Designing a minibinder against an AAA-ATPase

The target is an AAA-ATPase, or possibly one domain of it: MTTIVVADRVERAKRLGAELGLQGRVHPVNIRDVHTGHACRGMTADLILIDDTAWPLDEHARETLGATLIGSDNGQMYRLERVSAEGRPQGQHD

The starting design is a 70-residue minibinder: QRPKPGETTVTLRPVVPPPPEMQPLVEEVREIAAQLSEEAAFRLVKRLVNHMQAWIERRKAARAGGEAAQ

In silico complex, binder last:
Amino acid sequence: MTTIVVADRVERAKRLGAELGLQGRVHPVNIRDVHTGHACRGMTADLILIDDTAWPLDEHARETLGATLIGSDNGQMYRLERVSAEGRPQGQHD
Amino acid sequence: QRPKPGETTVTLRPVVPPPPEMQPLVEEVREIAAQLSEEAAFRLVKRLVNHMQAWIERRKAARAGGEAAQ
């Protein structure tokens, strides 16, 4: 299987892939190379993981990355999102 | 291990609609991870990603094994 990992730098994408223990072929890419058309054209991937440092995607990047999944019946794309922890204030909706 | 209100944690959010078999799991993990510290949430996200990869590999293997006549 092939997984694309997208971040603001290739080194961060590599580190994220290693921390996740990704199996198979891993393509760490810089989001700017996707924007310029230097990366991901003509590739086929099964899974795409987008680090928060590469978000948001512009329209070109969304189309380029999405195109890599068309050749896969199981293509999936997710954003790794850092959010405020769900702190429900007690009594907010009493 | 619950985070304090306002602390940062990590989740996975679909960018495109996930396969139907993945949808409920992704939703459940996102709800749980939002209540965890960043470290615990990342471990949960890692397990989900490893499951996604295994699921993809099983489907690829089933399709290859089911095509006896080519």

The binder lays a strand alongside the target's, with backbone hydrogen bonds running from target Met77 to Ala85. Its second helix rests against target Leu20, Met1 and Asn74. All structures and binding effects here are model predictions, and experiments might disagree. Each trial makes substitutions in the baseline, the best design so far.

Problem 1. Should E38K/K46L be prioritized?

Solution. There is no particular reason to; predicted binding is unchanged. Binder Lys38 gives up glutamate's salt bridge to target Arg82, while binder Leu46 rests on target Leu20 as lysine did. The bridge may be dispensable, or the leucine may compensate. The baseline stays.

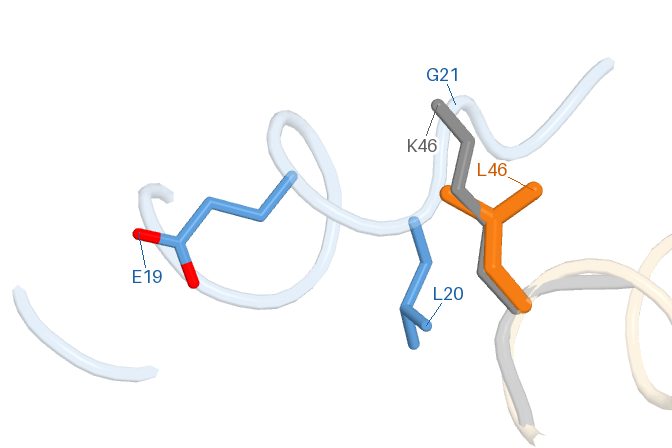
K46L near target Glu19, Leu20 and Gly21, with the old side chain gray, the new one orange and target residues blue. Here and below, any dashes link polar atoms that lie close in one sampled model; only those that persist from model to model count as bonds in the text.

Problem 2. Is L12I/A69P an improvement or a regression?

Solution. It is a predicted improvement, and becomes the baseline. On the binder's strand, Leu12 touched target Leu80, and Ile12 also reaches Tyr78. Beta-branched residues suit strands, and binder Pro69 has no lasting target contact, so isoleucine is the likelier cause.

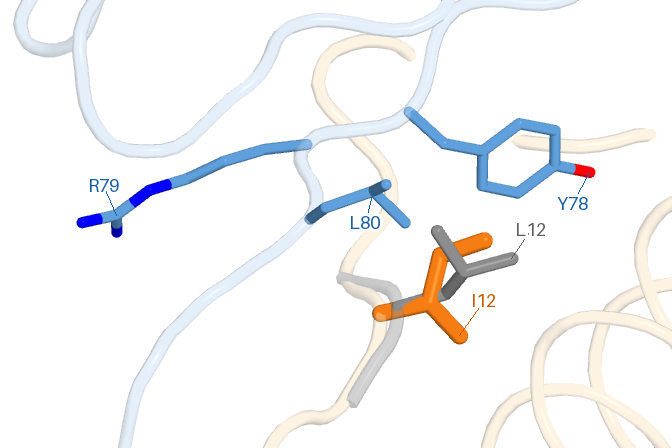
L12I beside target Tyr78, Arg79 and Leu80.

Problem 3. Does V45I/N50H/W55N gain or lose affinity?

Solution. It gains predicted affinity and is carried forward. In the binder's second helix, the longer Ile45 packs against target Leu80, which valine only grazed. Binder Asn55 trades tryptophan's contact with target Asn74 for a hydrogen bond to Gln76, while binder His50 finds no steady partner here. Binder Val49 and Met52 also settle onto target Leu49 and Leu47. Credit cannot be divided among the substitutions.

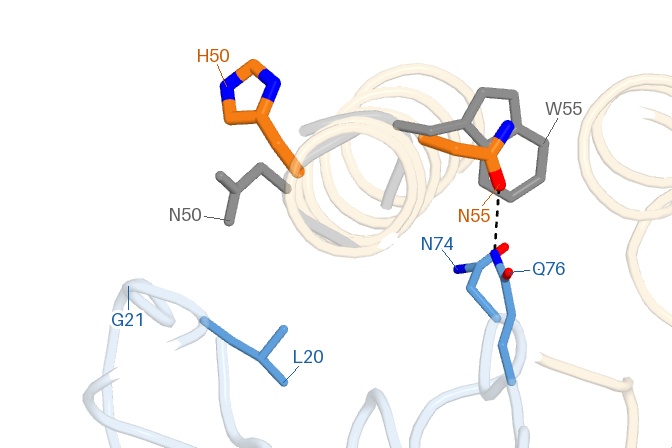
W55N and N50H with target Leu20, Gly21, Asn74 and Gln76.

Problem 4. Does G6P/V26W/I56T deserve priority?

Solution. No; predicted binding falls sharply, and the baseline stays. Binder Ile56 covered target Met1, Asp46, Leu47 and Gln76, but the smaller, polar threonine keeps only Met1 and Asp46. Binder Trp26 still meets target Tyr78, yet binder Pro18 loses that ring, perhaps through crowding. Binder Pro6, like glycine, only brushes the target.

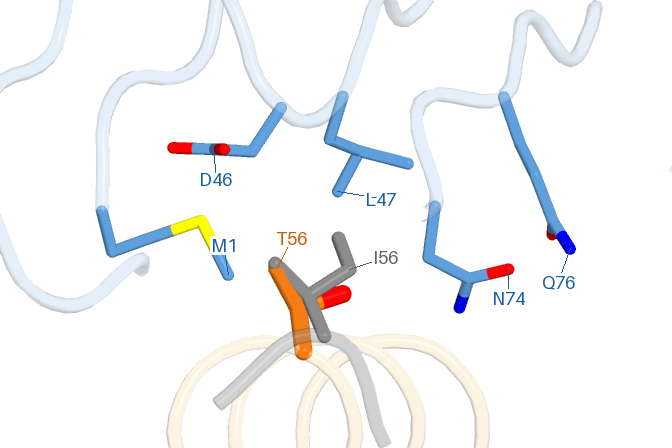
I56T among target Met1, Asp46, Leu47, Asn74 and Gln76.

Problem 5. Is K4V/I12G a step forward or back?

Solution. The prediction is a large step back, so it is dropped. Binder position 4 had little contact to lose. Glycine at binder position 12, however, gives up the packing on target Tyr78 and Leu80, and probably loosens the strand too.

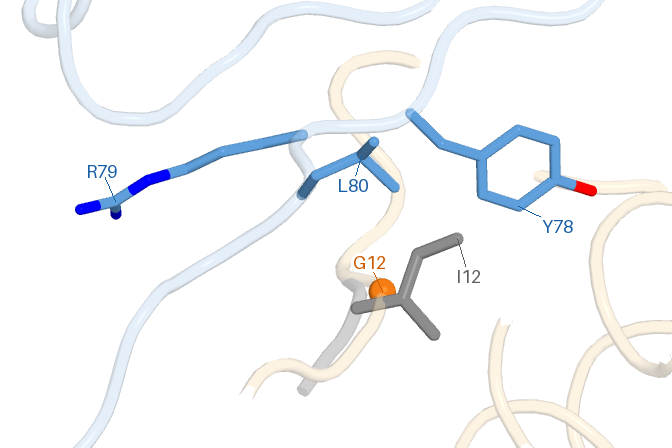
I12G beside target Tyr78, Arg79 and Leu80.

Problem 6. Does I12V/R13D/I56A raise or lower affinity?

Solution. It lowers predicted affinity and is set aside. Binder Val12 keeps isoleucine's contacts. Binder Asp13 moves the salt bridge from target Glu81 to Arg79, but now faces a like charge at Glu81. Binder Ala56 scarcely reaches the patch isoleucine covered, a plausible cost, though not an isolated one.

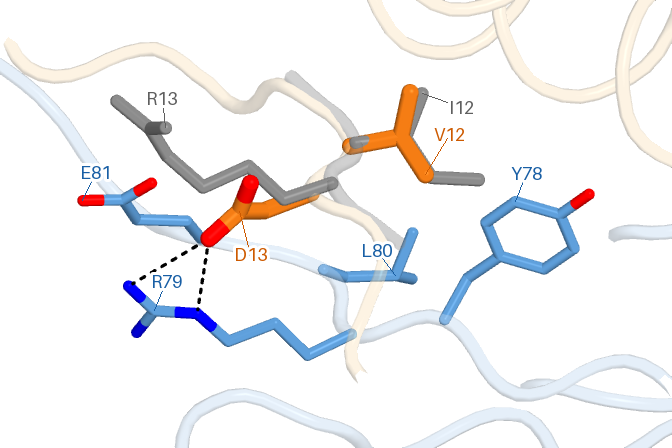
R13D and I12V along target Tyr78, Arg79, Leu80 and Glu81.

Problem 7. Should P3A/V10W be prioritized?

Solution. Yes; predicted binding rises, and this becomes the baseline. Binder Trp10 spreads across target Leu80, Glu81 and Arg82, where valine reached only Leu80. That broader cover probably outweighs binder Ala3's fainter contact with target Ala85 and binder Ile45's lost contact with Leu80.

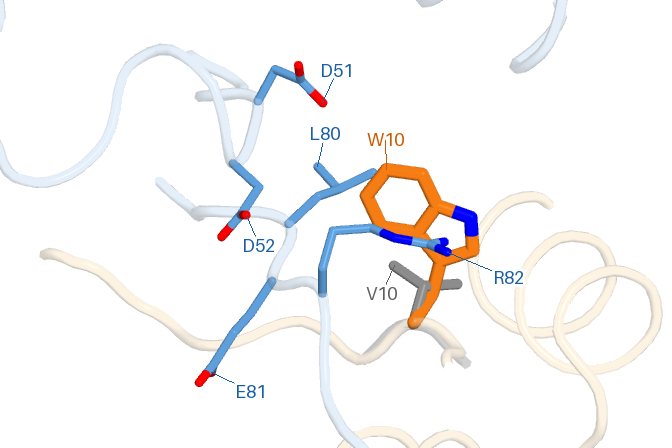
V10W with target Asp51, Asp52, Leu80, Glu81 and Arg82.

Problem 8. Is P14S/K60R an improvement or a regression?

Solution. Neither; it is predicted to perform on par, leaving the baseline in place. Binder Ser14 touches target Tyr78 as proline did, and binder Arg60 preserves the positive charge that pairs with target Asp46.

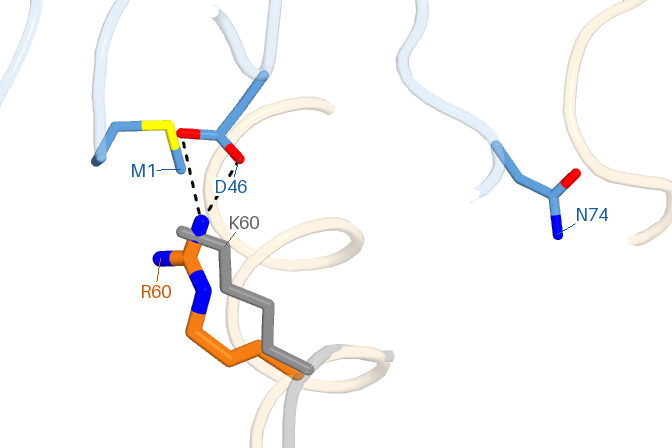
K60R near target Met1, Asp46 and Asn74.

Problem 9. Does V15M/Q53N gain or lose affinity?

Solution. Neither; computed affinity is conserved, and the baseline stays. In the loop after the binder's strand, Met15 keeps valine's contacts with target Trp55, Met77, Tyr78 and Arg79. The shorter binder Asn53 retains target Met1 but loses glutamine's hydrogen bonds to Thr3 and Gln23, apparently at little cost.

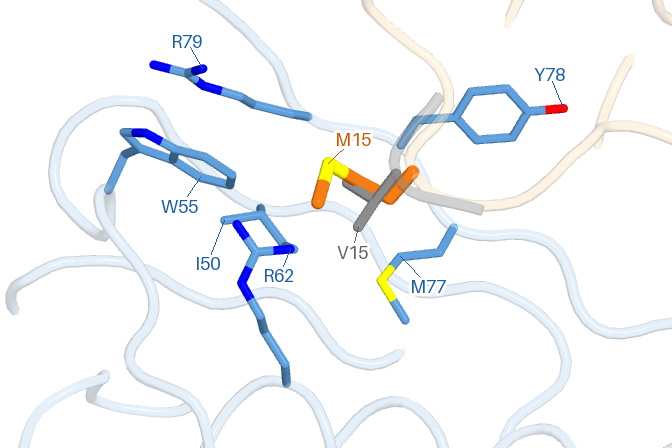
V15M among target Ile50, Trp55, Arg62, Met77, Tyr78 and Arg79.

Problem 10. Does E7P/Q53L/R63K deserve priority?

Solution. No; predicted binding drops steeply, so it is discarded. Binder Lys63 loses arginine's packing and salt bridge with target Asp73. Binder Leu53 keeps only target Met1, as the tolerated asparagine did. Binder Pro7 retains the backbone hydrogen bond to target Ala85 but may constrain the loop. The contacts do not readily explain so large a fall.

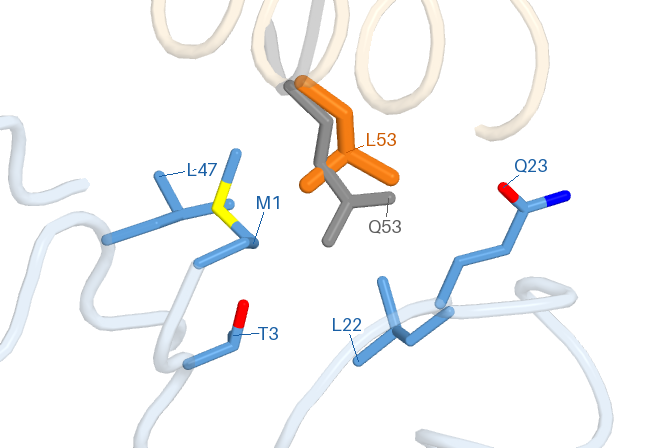
Q53L with target Met1, Thr3, Leu22, Gln23 and Leu47.

Problem 11. Is Q53V/E57V a step forward or back?

Solution. Neither; predicted binding is level, and the baseline holds. Binder Val53 touches only target Met1, while binder Val57 loses glutamate's contact with that residue. Glutamine's hydrogen bonds again look dispensable.

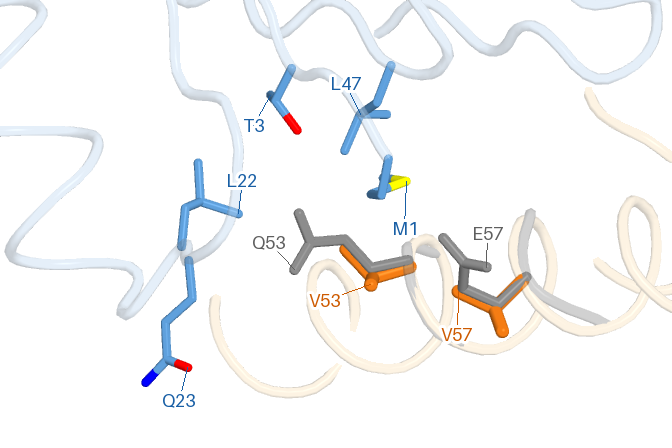
Q53V and E57V near target Met1, Thr3, Leu22, Gln23 and Leu47.

Problem 12. Does W10H/Q35R raise or lower affinity?

Solution. Neither; modelled affinity is about the same, so it is not adopted. The smaller ring of binder His10 keeps only target Arg82. Binder Arg35, in the first helix, forms a salt bridge to target Glu86 that glutamine could not. The loss and gain may cancel.

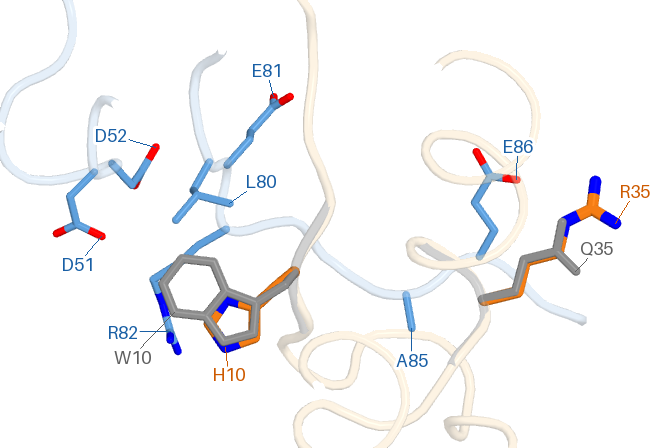
W10H and Q35R with target Asp51, Asp52, Leu80, Glu81, Arg82, Ala85 and Glu86.

Problem 13. Should P14L/R63L be prioritized?

Solution. Not especially; predicted binding is unchanged, as is the baseline. Binder Leu14 still rests on target Tyr78. Binder Leu63 packs against target Asp73 without a salt bridge, suggesting that charge is not essential there.

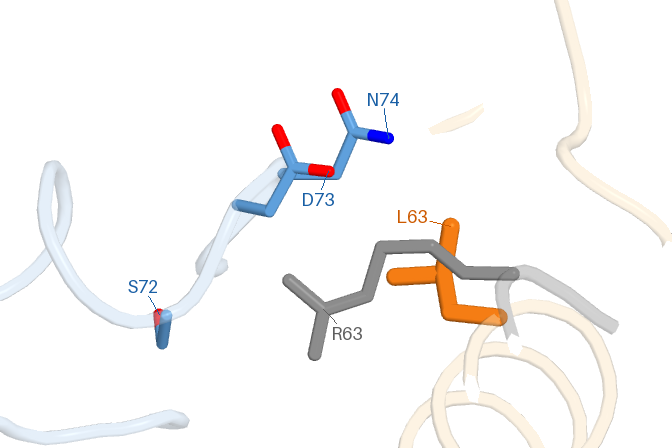
R63L near target Ser72, Asp73 and Asn74.

Problem 14. Is V15K/E57R/R59H an improvement or a regression?

Solution. Neither; the prediction is on par, and the baseline remains. Binder Lys15 keeps valine's contacts, presumably through its hydrocarbon stem. Binder His59 hydrogen-bonds to target Asn74 as arginine did. Binder Arg57 adds a hydrogen bond to target Gln23 without evident benefit.

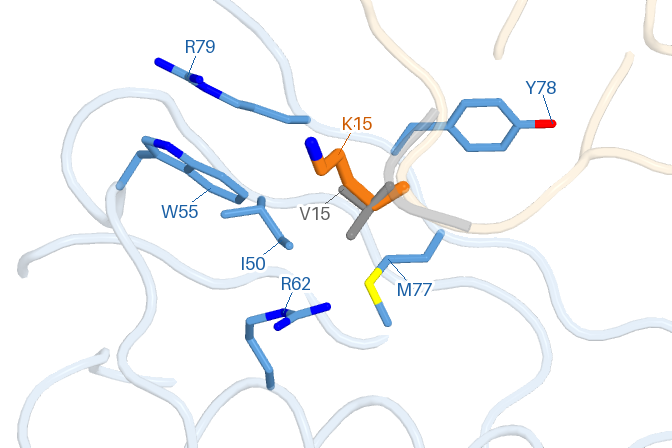
V15K among target Ile50, Trp55, Arg62, Met77, Tyr78 and Arg79.

Problem 15. Does I12S/E57K gain or lose affinity?

Solution. It loses a great deal of predicted affinity and is dropped. Small, polar binder Ser12 only skims target Tyr78, where isoleucine packed. Binder Lys57 hydrogen-bonds to target Gln23 like the tolerated arginine, so position 12 is the likely cause.

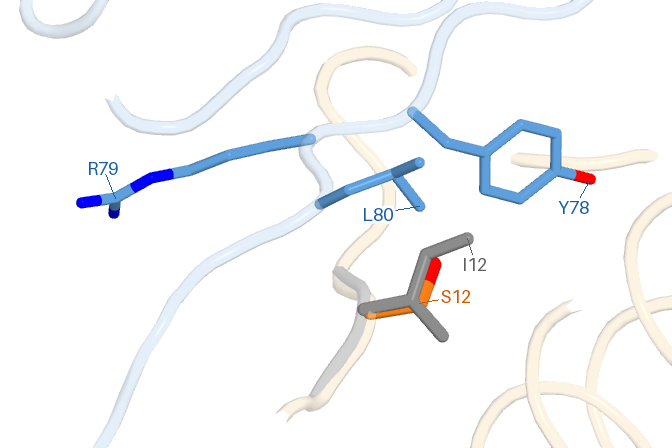
I12S beside target Tyr78, Arg79 and Leu80.

Problem 16. Does P5L/E7L deserve priority?

Solution. No; predicted binding falls, and the baseline stays. Binder Leu5 loses proline's contact with target Glu86, and binder Leu7 loses the backbone hydrogen bond to target Ala85. Since leucine has the same backbone groups as glutamate, the loop has probably shifted.

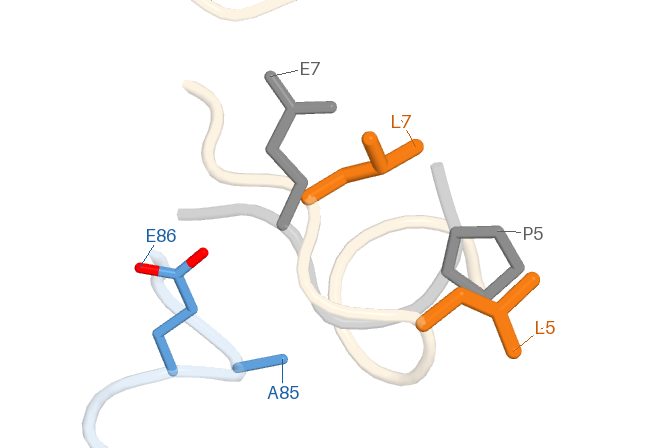
E7L and P5L near target Ala85 and Glu86.

The best design comes from trial 7. It carries P3A/V10W/L12I/V45I/N50H/W55N/A69P and is predicted to bind far better than the start: QRAKPGETTWTIRPVVPPPPEMQPLVEEVREIAAQLSEEAAFRLIKRLVHHMQANIERRKAARAGGEAPQ

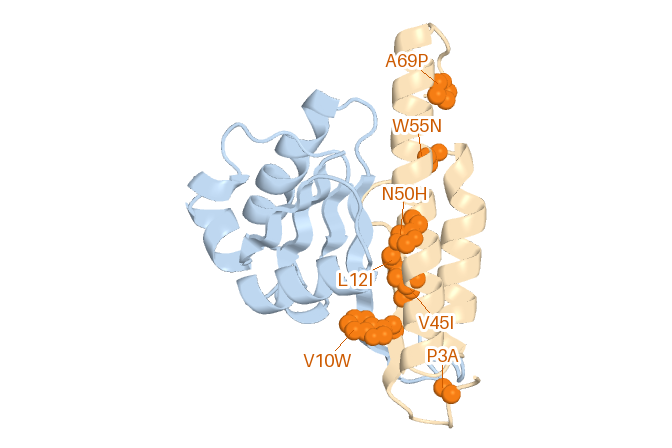
The final complex, with the target pale blue, the binder pale orange and side chains that differ from the start as orange spheres.

For this target, the predictions favor a binder strand paired along target Met77 to Ala85. Binder position 12 appears to need a hydrophobic side chain against target Tyr78, with isoleucine the best supported. A broad aromatic residue suits binder position 10, over target Leu80 to Arg82. On the second helix, the predictions favor binder Ile56 against target Met1 and Leu47, and the combination of Ile45, His50 and Asn55, the last hydrogen-bonding to target Gln76.

Binder positions 14, 15, 53 and 57 accept varied side chains, and individual salt bridges seem less important than packing. The predictions argue against glycine or serine at binder position 12, smaller residues at 56, and disturbing the loop around Pro5 and Glu7, although each of these was tried only alongside other substitutions.